Engineer: Which surface does this minibinder cover on its target, a nuclear transport factor 2 family protein from a Chloroflexota bacterium?
The target sequence is: MPLPVEDHLAILNLAYRYAQAFDFIQPDDYADCFTPDGVFDARPVGLFEGHDALRAFSAGAGTIGGDTGSRHWMGNPVIEGDGDEASMTTMLMMVNTGAASSTGVTGVYRDKLVKVDGEWKIKHRHLTFEEPPEGYEE
The starting binder is: GFREVMEIIVERIKELVKQGYSREETLEAVKELQEELEERGEPEVFSQQMLNFIVAIVMVEMSNR

Analyst: It covers a largely nonpolar patch of loops, strands and a helix. The binder's first helix lies over target Pro44, Val45 and Phe129 through Pro132, while its third runs from target Asn96 and Val105, past Val45, to Phe48 and Phe57. Every structure and effect here is a prediction, with no binding measurements behind it.

Engineer: What do the binder mutations N52R, I57M and E61D do?

Analyst: They are predicted to strengthen binding, and the variant becomes the baseline. Met57 keeps isoleucine's contacts with target Val45 and Phe57 and also reaches Phe48. The shorter Asp61 stays against target Gly46 and Phe48 and adds a hydrogen bond to the Leu47 backbone. Either could help, while Arg52 has no steady partner.

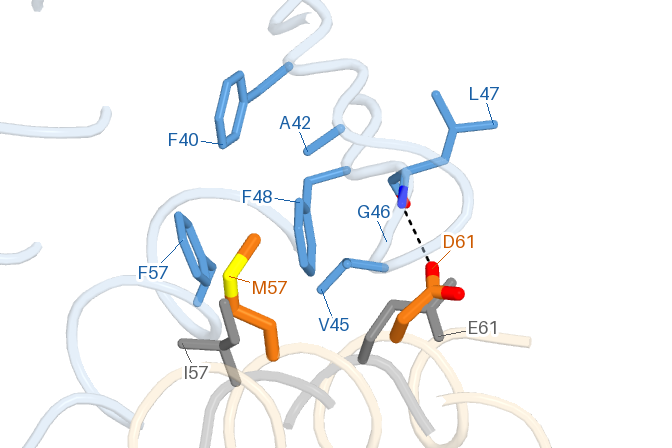
I57M and E61D near target Val45, Leu47, Phe48 and Phe57, with old side chains gray, new ones orange and target residues blue. Each close-up shows one of several predicted models, with close polar atoms joined by dashes; the text counts only contacts that most of the models share.

Engineer: How about G1R, Q49D and R65V?

Analyst: This variant comes out behind in the prediction. Asp49 still touches target Asn96 but loses glutamine's hydrogen bond to the Gly69 backbone, and Val65 gives up arginine's contact with target Leu47. Either loss might matter. Position 1 stays out of the interface.

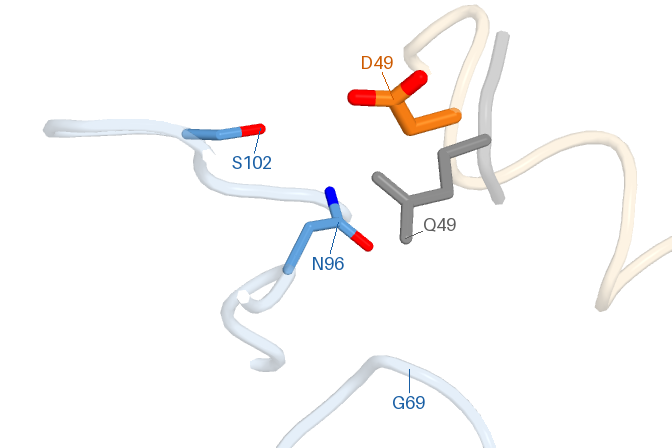
Q49D beside target Gly69, Asn96 and Ser102.

Engineer: And F2R, E7D and D61L?

Analyst: They are predicted to weaken binding sharply, leaving no reliable pose. In the baseline, Phe2 rests on target Glu130 through Pro132, and Glu7 only grazes Pro44. A leucine side chain cannot hydrogen-bond to the target backbone as aspartate can, but the cause remains uncertain.

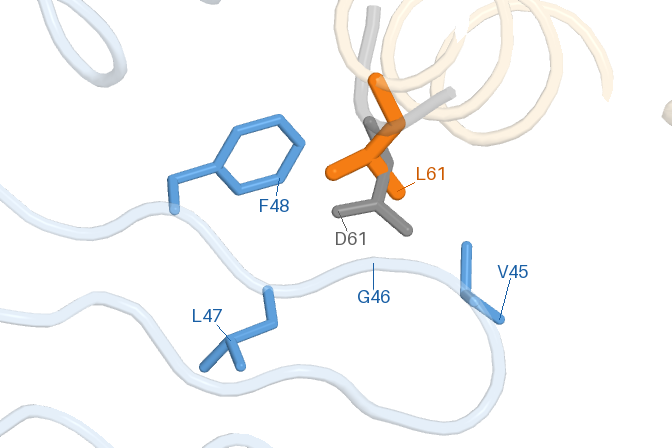
D61L beside target Gly46, Leu47 and Phe48.

Engineer: What happens with R3K, F53L and M57K?

Analyst: The variant falls far behind in the prediction, again without a trustworthy pose. The binder's Arg3 and Phe53 only brush the target, whereas Met57 sits among target Val45, Phe48 and Phe57. Burying a lysine's charge there is a plausible cause.

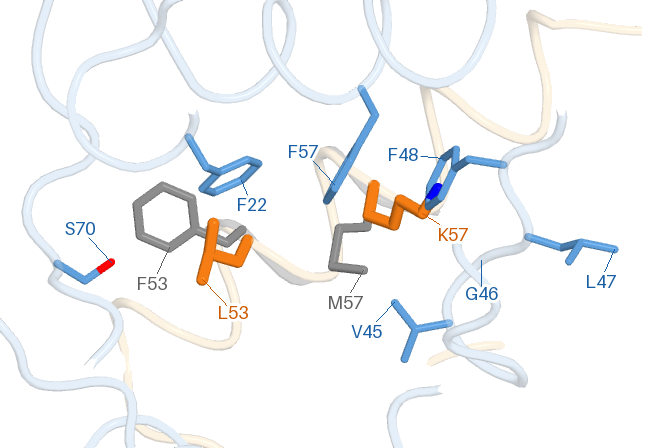
F53L and M57K near target Phe22, Val45, Phe48 and Phe57, with the variant laid onto the earlier pose.

Engineer: What about Q34R, S47T, F53L and N64Q?

Analyst: These come out ahead in the prediction and form the new baseline. Leu53 meets target Phe22, where phenylalanine only skimmed Ala61, and Thr47 settles against target Gly104, which serine hardly reached. Gln64 keeps the contact with target Ala53, and Arg34 has no steady partner. Leucine is evidently tolerated at 53, which adds to the suspicion of M57K.

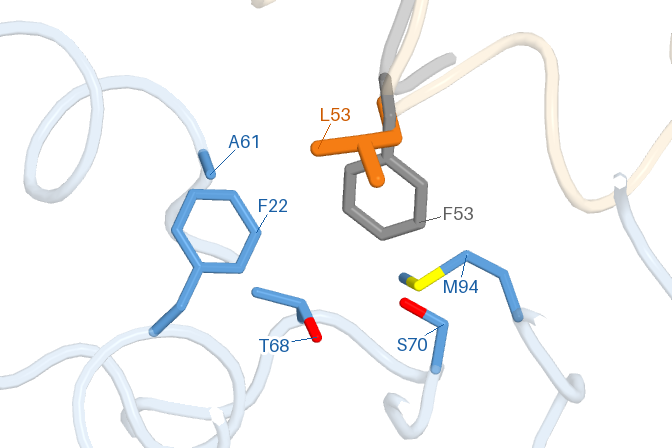
F53L near target Phe22 and Ala61.

Engineer: How do V45L, M50Y and I54M fare?

Analyst: Binding is predicted to weaken greatly. Met50 touches target Met94, Gly104 and Val105, but Tyr50 keeps only Val105, perhaps because a rigid ring fits poorly. Met54 retains isoleucine's contact with target Val45, and the binder's Leu45 just brushes target Gly104.

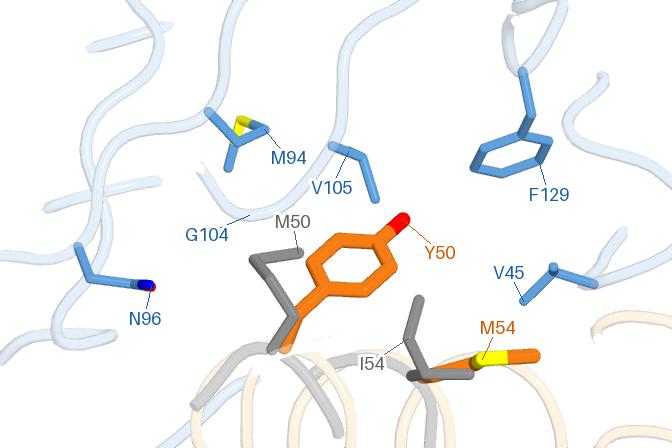
M50Y and I54M near target Val45, Met94, Gly104 and Val105.

Engineer: And E35K, E44K and V60A?

Analyst: The prediction puts this variant ahead, so it becomes the baseline. Lys44 gains contact with target Tyr136, and the binder's Arg34 now forms a salt bridge with target Glu138. Trading glutamates for lysines may suit this acidic target, though Lys35 has no steady partner. The smaller Ala60 lets go of target Ala56 but still meets Phe48 and Phe57.

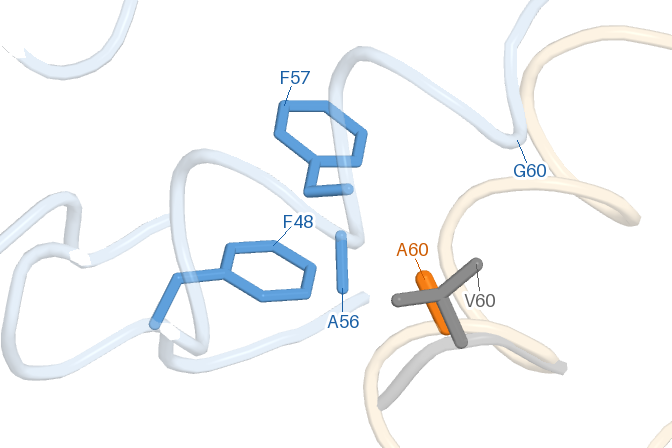
V60A beside target Phe48, Ala56 and Phe57.

Engineer: What comes of I54F, A56W and D61L?

Analyst: They come out far behind in the prediction. Phe54 adds target Phe129, and Trp56 spreads over target Phe22, Phe57, Gly60 and Ala61, which alanine touched lightly or not at all. Leu61, however, loses target Gly46 and the hydrogen bond to Leu47. That loss, or crowding by the rings, may outweigh the added contact.

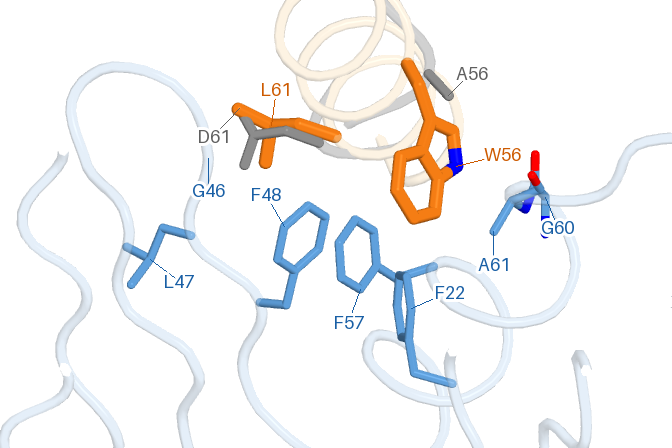
D61L and A56W near target Phe22, Leu47, Phe48 and Phe57.

Engineer: What about R3A, F46K and R52E?

Analyst: These are predicted to weaken binding. Ala3 loses target Pro44, and Glu52 loses target Thr63. Lys46 lies by target Pro132 and Tyr136, whereas phenylalanine touched Val45 and Phe129. Lost nonpolar contact or the added acid could be responsible.

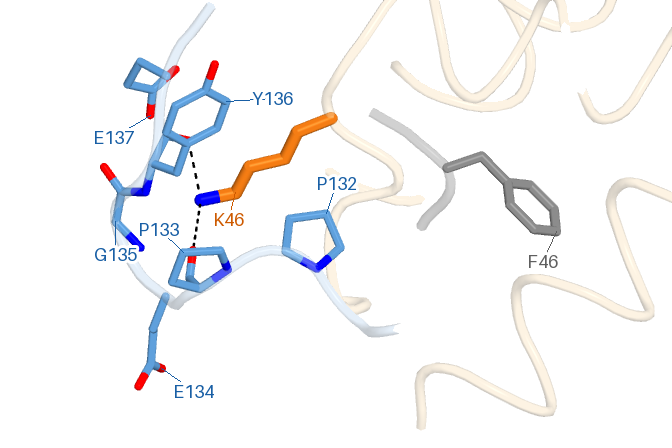
F46K near target Pro132 and Tyr136, with the old binder laid onto the new pose.

Engineer: How do F2L, M6I, M50L and Q64N do?

Analyst: A large weakening of binding is predicted. Leu2 loses target Phe129, Ile6 loses Pro44 and Leu50 loses Met94, while Asn64 stays on target Ala53. The salt bridge from binder Arg34 also disappears. The losses are too scattered to blame a single mutation.

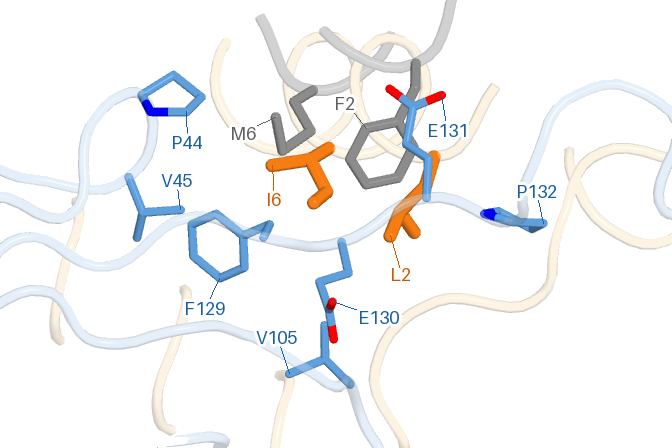
F2L and M6I near target Pro44 and Phe129 through Pro132.

Engineer: And E38Y, V58T and R65I?

Analyst: The variant lands far behind in the prediction, even though Tyr38 removes a negative charge near target Glu138. Thr58 swaps nonpolar contact with target Val45 for a hydrogen bond to its backbone, and Ile65 loses arginine's hydrogen bond to the target Leu47 backbone. Either change might outweigh the eased repulsion.

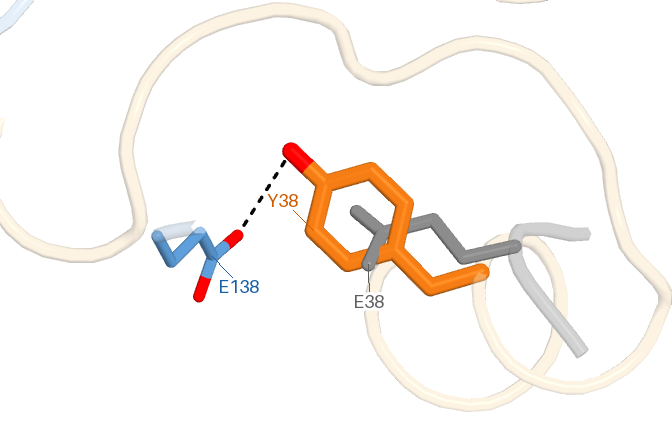
E38Y near target Glu138.

Engineer: What do F2K, T47H and Q49Y do?

Analyst: They are predicted to weaken binding considerably. Of phenylalanine's partners, Lys2 keeps only target Glu131. His47 adds target Val105 but loses threonine's hydrogen bond to the Gly104 backbone. Tyr49 touches target Ser102 and Gly104 and forms a backbone hydrogen bond with Asn96, apparently too little to compensate.

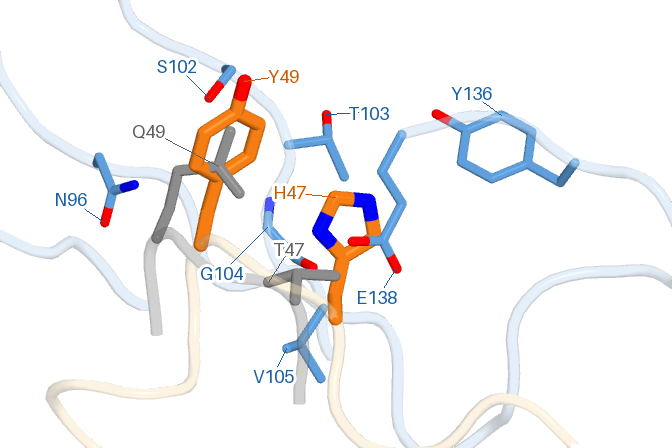
T47H and Q49Y near target Asn96, Ser102, Gly104 and Val105.

Engineer: How about F2S, E38L and R52G?

Analyst: This set trails far behind in the prediction. Ser2 loses target Phe129 and Glu130, and Gly52 loses target Thr63 and may loosen its own helix. Leu38 removes the acid near target Glu138 without gaining a contact. The phenylalanine ring at 2 looks useful, though no variant changes it alone.

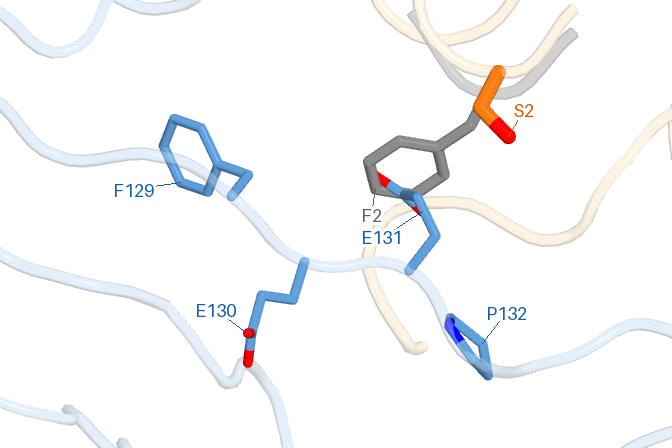
F2S beside target Phe129 through Pro132.

Engineer: What happens with V45A, Q49D and M50L?

Analyst: Binding is predicted to strengthen, making this the baseline. The binder's Ala45 meets target Glu131 and Pro132, where valine had no steady contact. Asp49 hydrogen-bonds to target Ser102, which glutamine only grazed, and Leu50 keeps target Val105 while trading Met94 and Gly104 for Phe129. Both Q49D and M50L appear in earlier losing variants, so their value may depend on the accompanying residues.

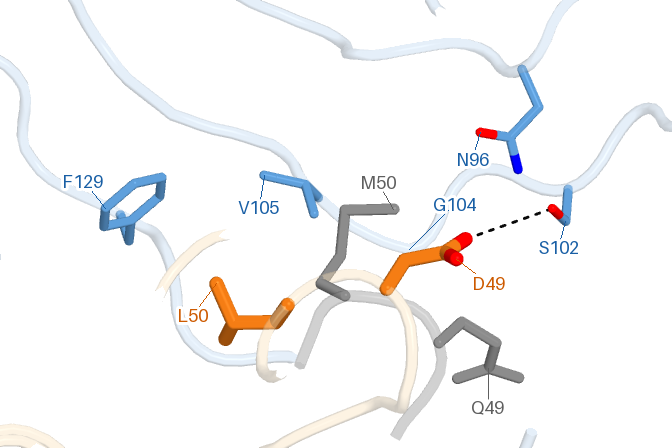
M50L and Q49D near target Ser102, Val105 and Phe129, with the old binder laid onto the new pose.

Engineer: And F2L, E7F and D61L?

Analyst: They come out far behind in the prediction, with no dependable pose to inspect. The replaced residues touch target Glu130 and Glu131, Pro44, and Gly46 through Phe48, respectively. F2L and D61L each recur in poor variants, but their effects cannot be separated.

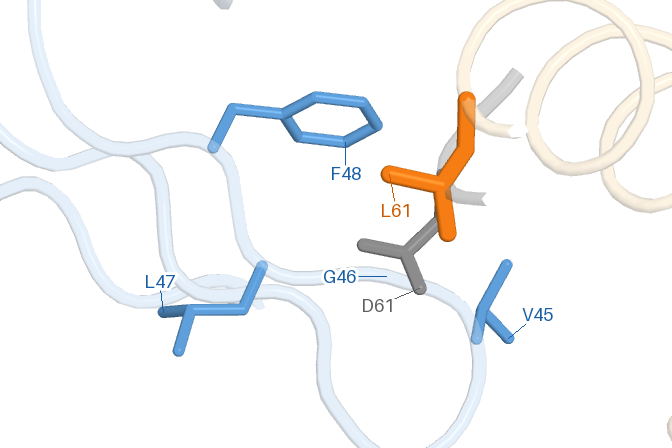
D61L next to target Val45 through Phe48.

Engineer: What about M6E, D61S and R65Y?

Analyst: These are predicted to weaken binding markedly. Glu6 puts a charge where methionine lay on target Pro44, Val45 and Phe129, and scarcely touches that patch. Tyr65 loses the hydrogen bond to target Leu47. Ser61 keeps aspartate's contacts, including its hydrogen bond, so the other mutations are likelier causes.

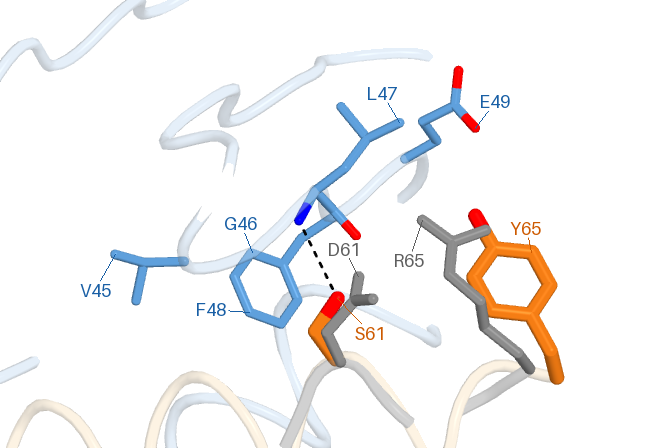
D61S and R65Y near target Gly46 through Glu49.

Engineer: How do M6I, E39R and F46P fare?

Analyst: Predicted binding is essentially unchanged, and the baseline stays. Ile6 keeps only target Pro44, while Arg39 and Pro46 have no steady partners, replacing residues with little or no contact. A new salt bridge from binder Lys44 to target Glu131 may offset the lost packing.

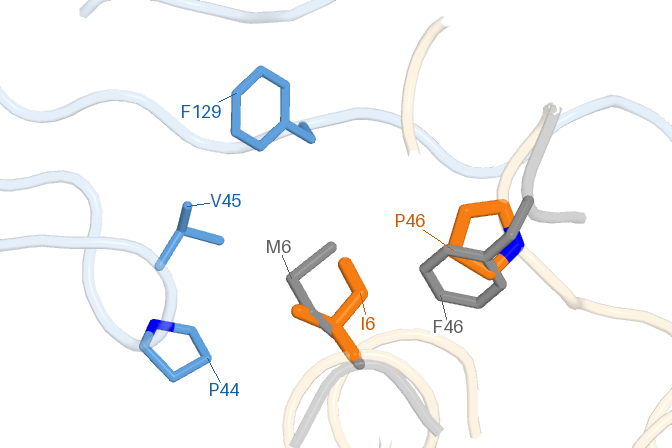
M6I and F46P near target Pro44, Val45 and Phe129.

Engineer: Which design is best overall?

Analyst: The baseline completed by V45A, Q49D and M50L comes out far ahead of the start in the prediction, with a confidently modelled interface. It also carries Q34R, E35K, E44K, S47T, N52R, F53L, I57M, V60A, E61D and N64Q.
Its sequence is: GFREVMEIIVERIKELVKQGYSREETLEAVKELRKELEERGEPKAFTQDLLRLIVAMVMADMSQR

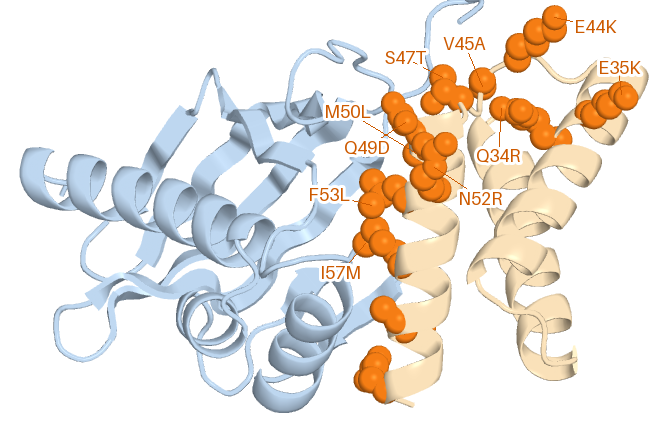
The whole final complex, with the target pale blue, the binder pale orange and side chains that differ from the start as orange spheres.

Engineer: So what does this target want from a binder?

Analyst: The predictions favor a nonpolar center with polar edges, although grouped mutations leave individual credit uncertain. Binder Met6, Val10, Ile54, Met57 and Val58 surround target Val45, with Met57 also reaching Phe40, Phe57 and Phe129. Leucines at 50 and 53 cover target Val105 and Phe129, Phe2 rests on Glu130 and Glu131, and alanine suffices at 45 and 60.

At one edge, they favor hydrogen bonds from binder Asp61, Gln64 and Arg65 to the target Leu47 backbone. At the other, binder Thr47 bonds to the target Gly104 backbone, Asp49 to Ser102, and Arg34 pairs with Glu138. They disfavor variants with a charge at 6 or 57, leucine at 61, large rings at 50, 54 or 56, or a replacement for Phe2 or Arg65.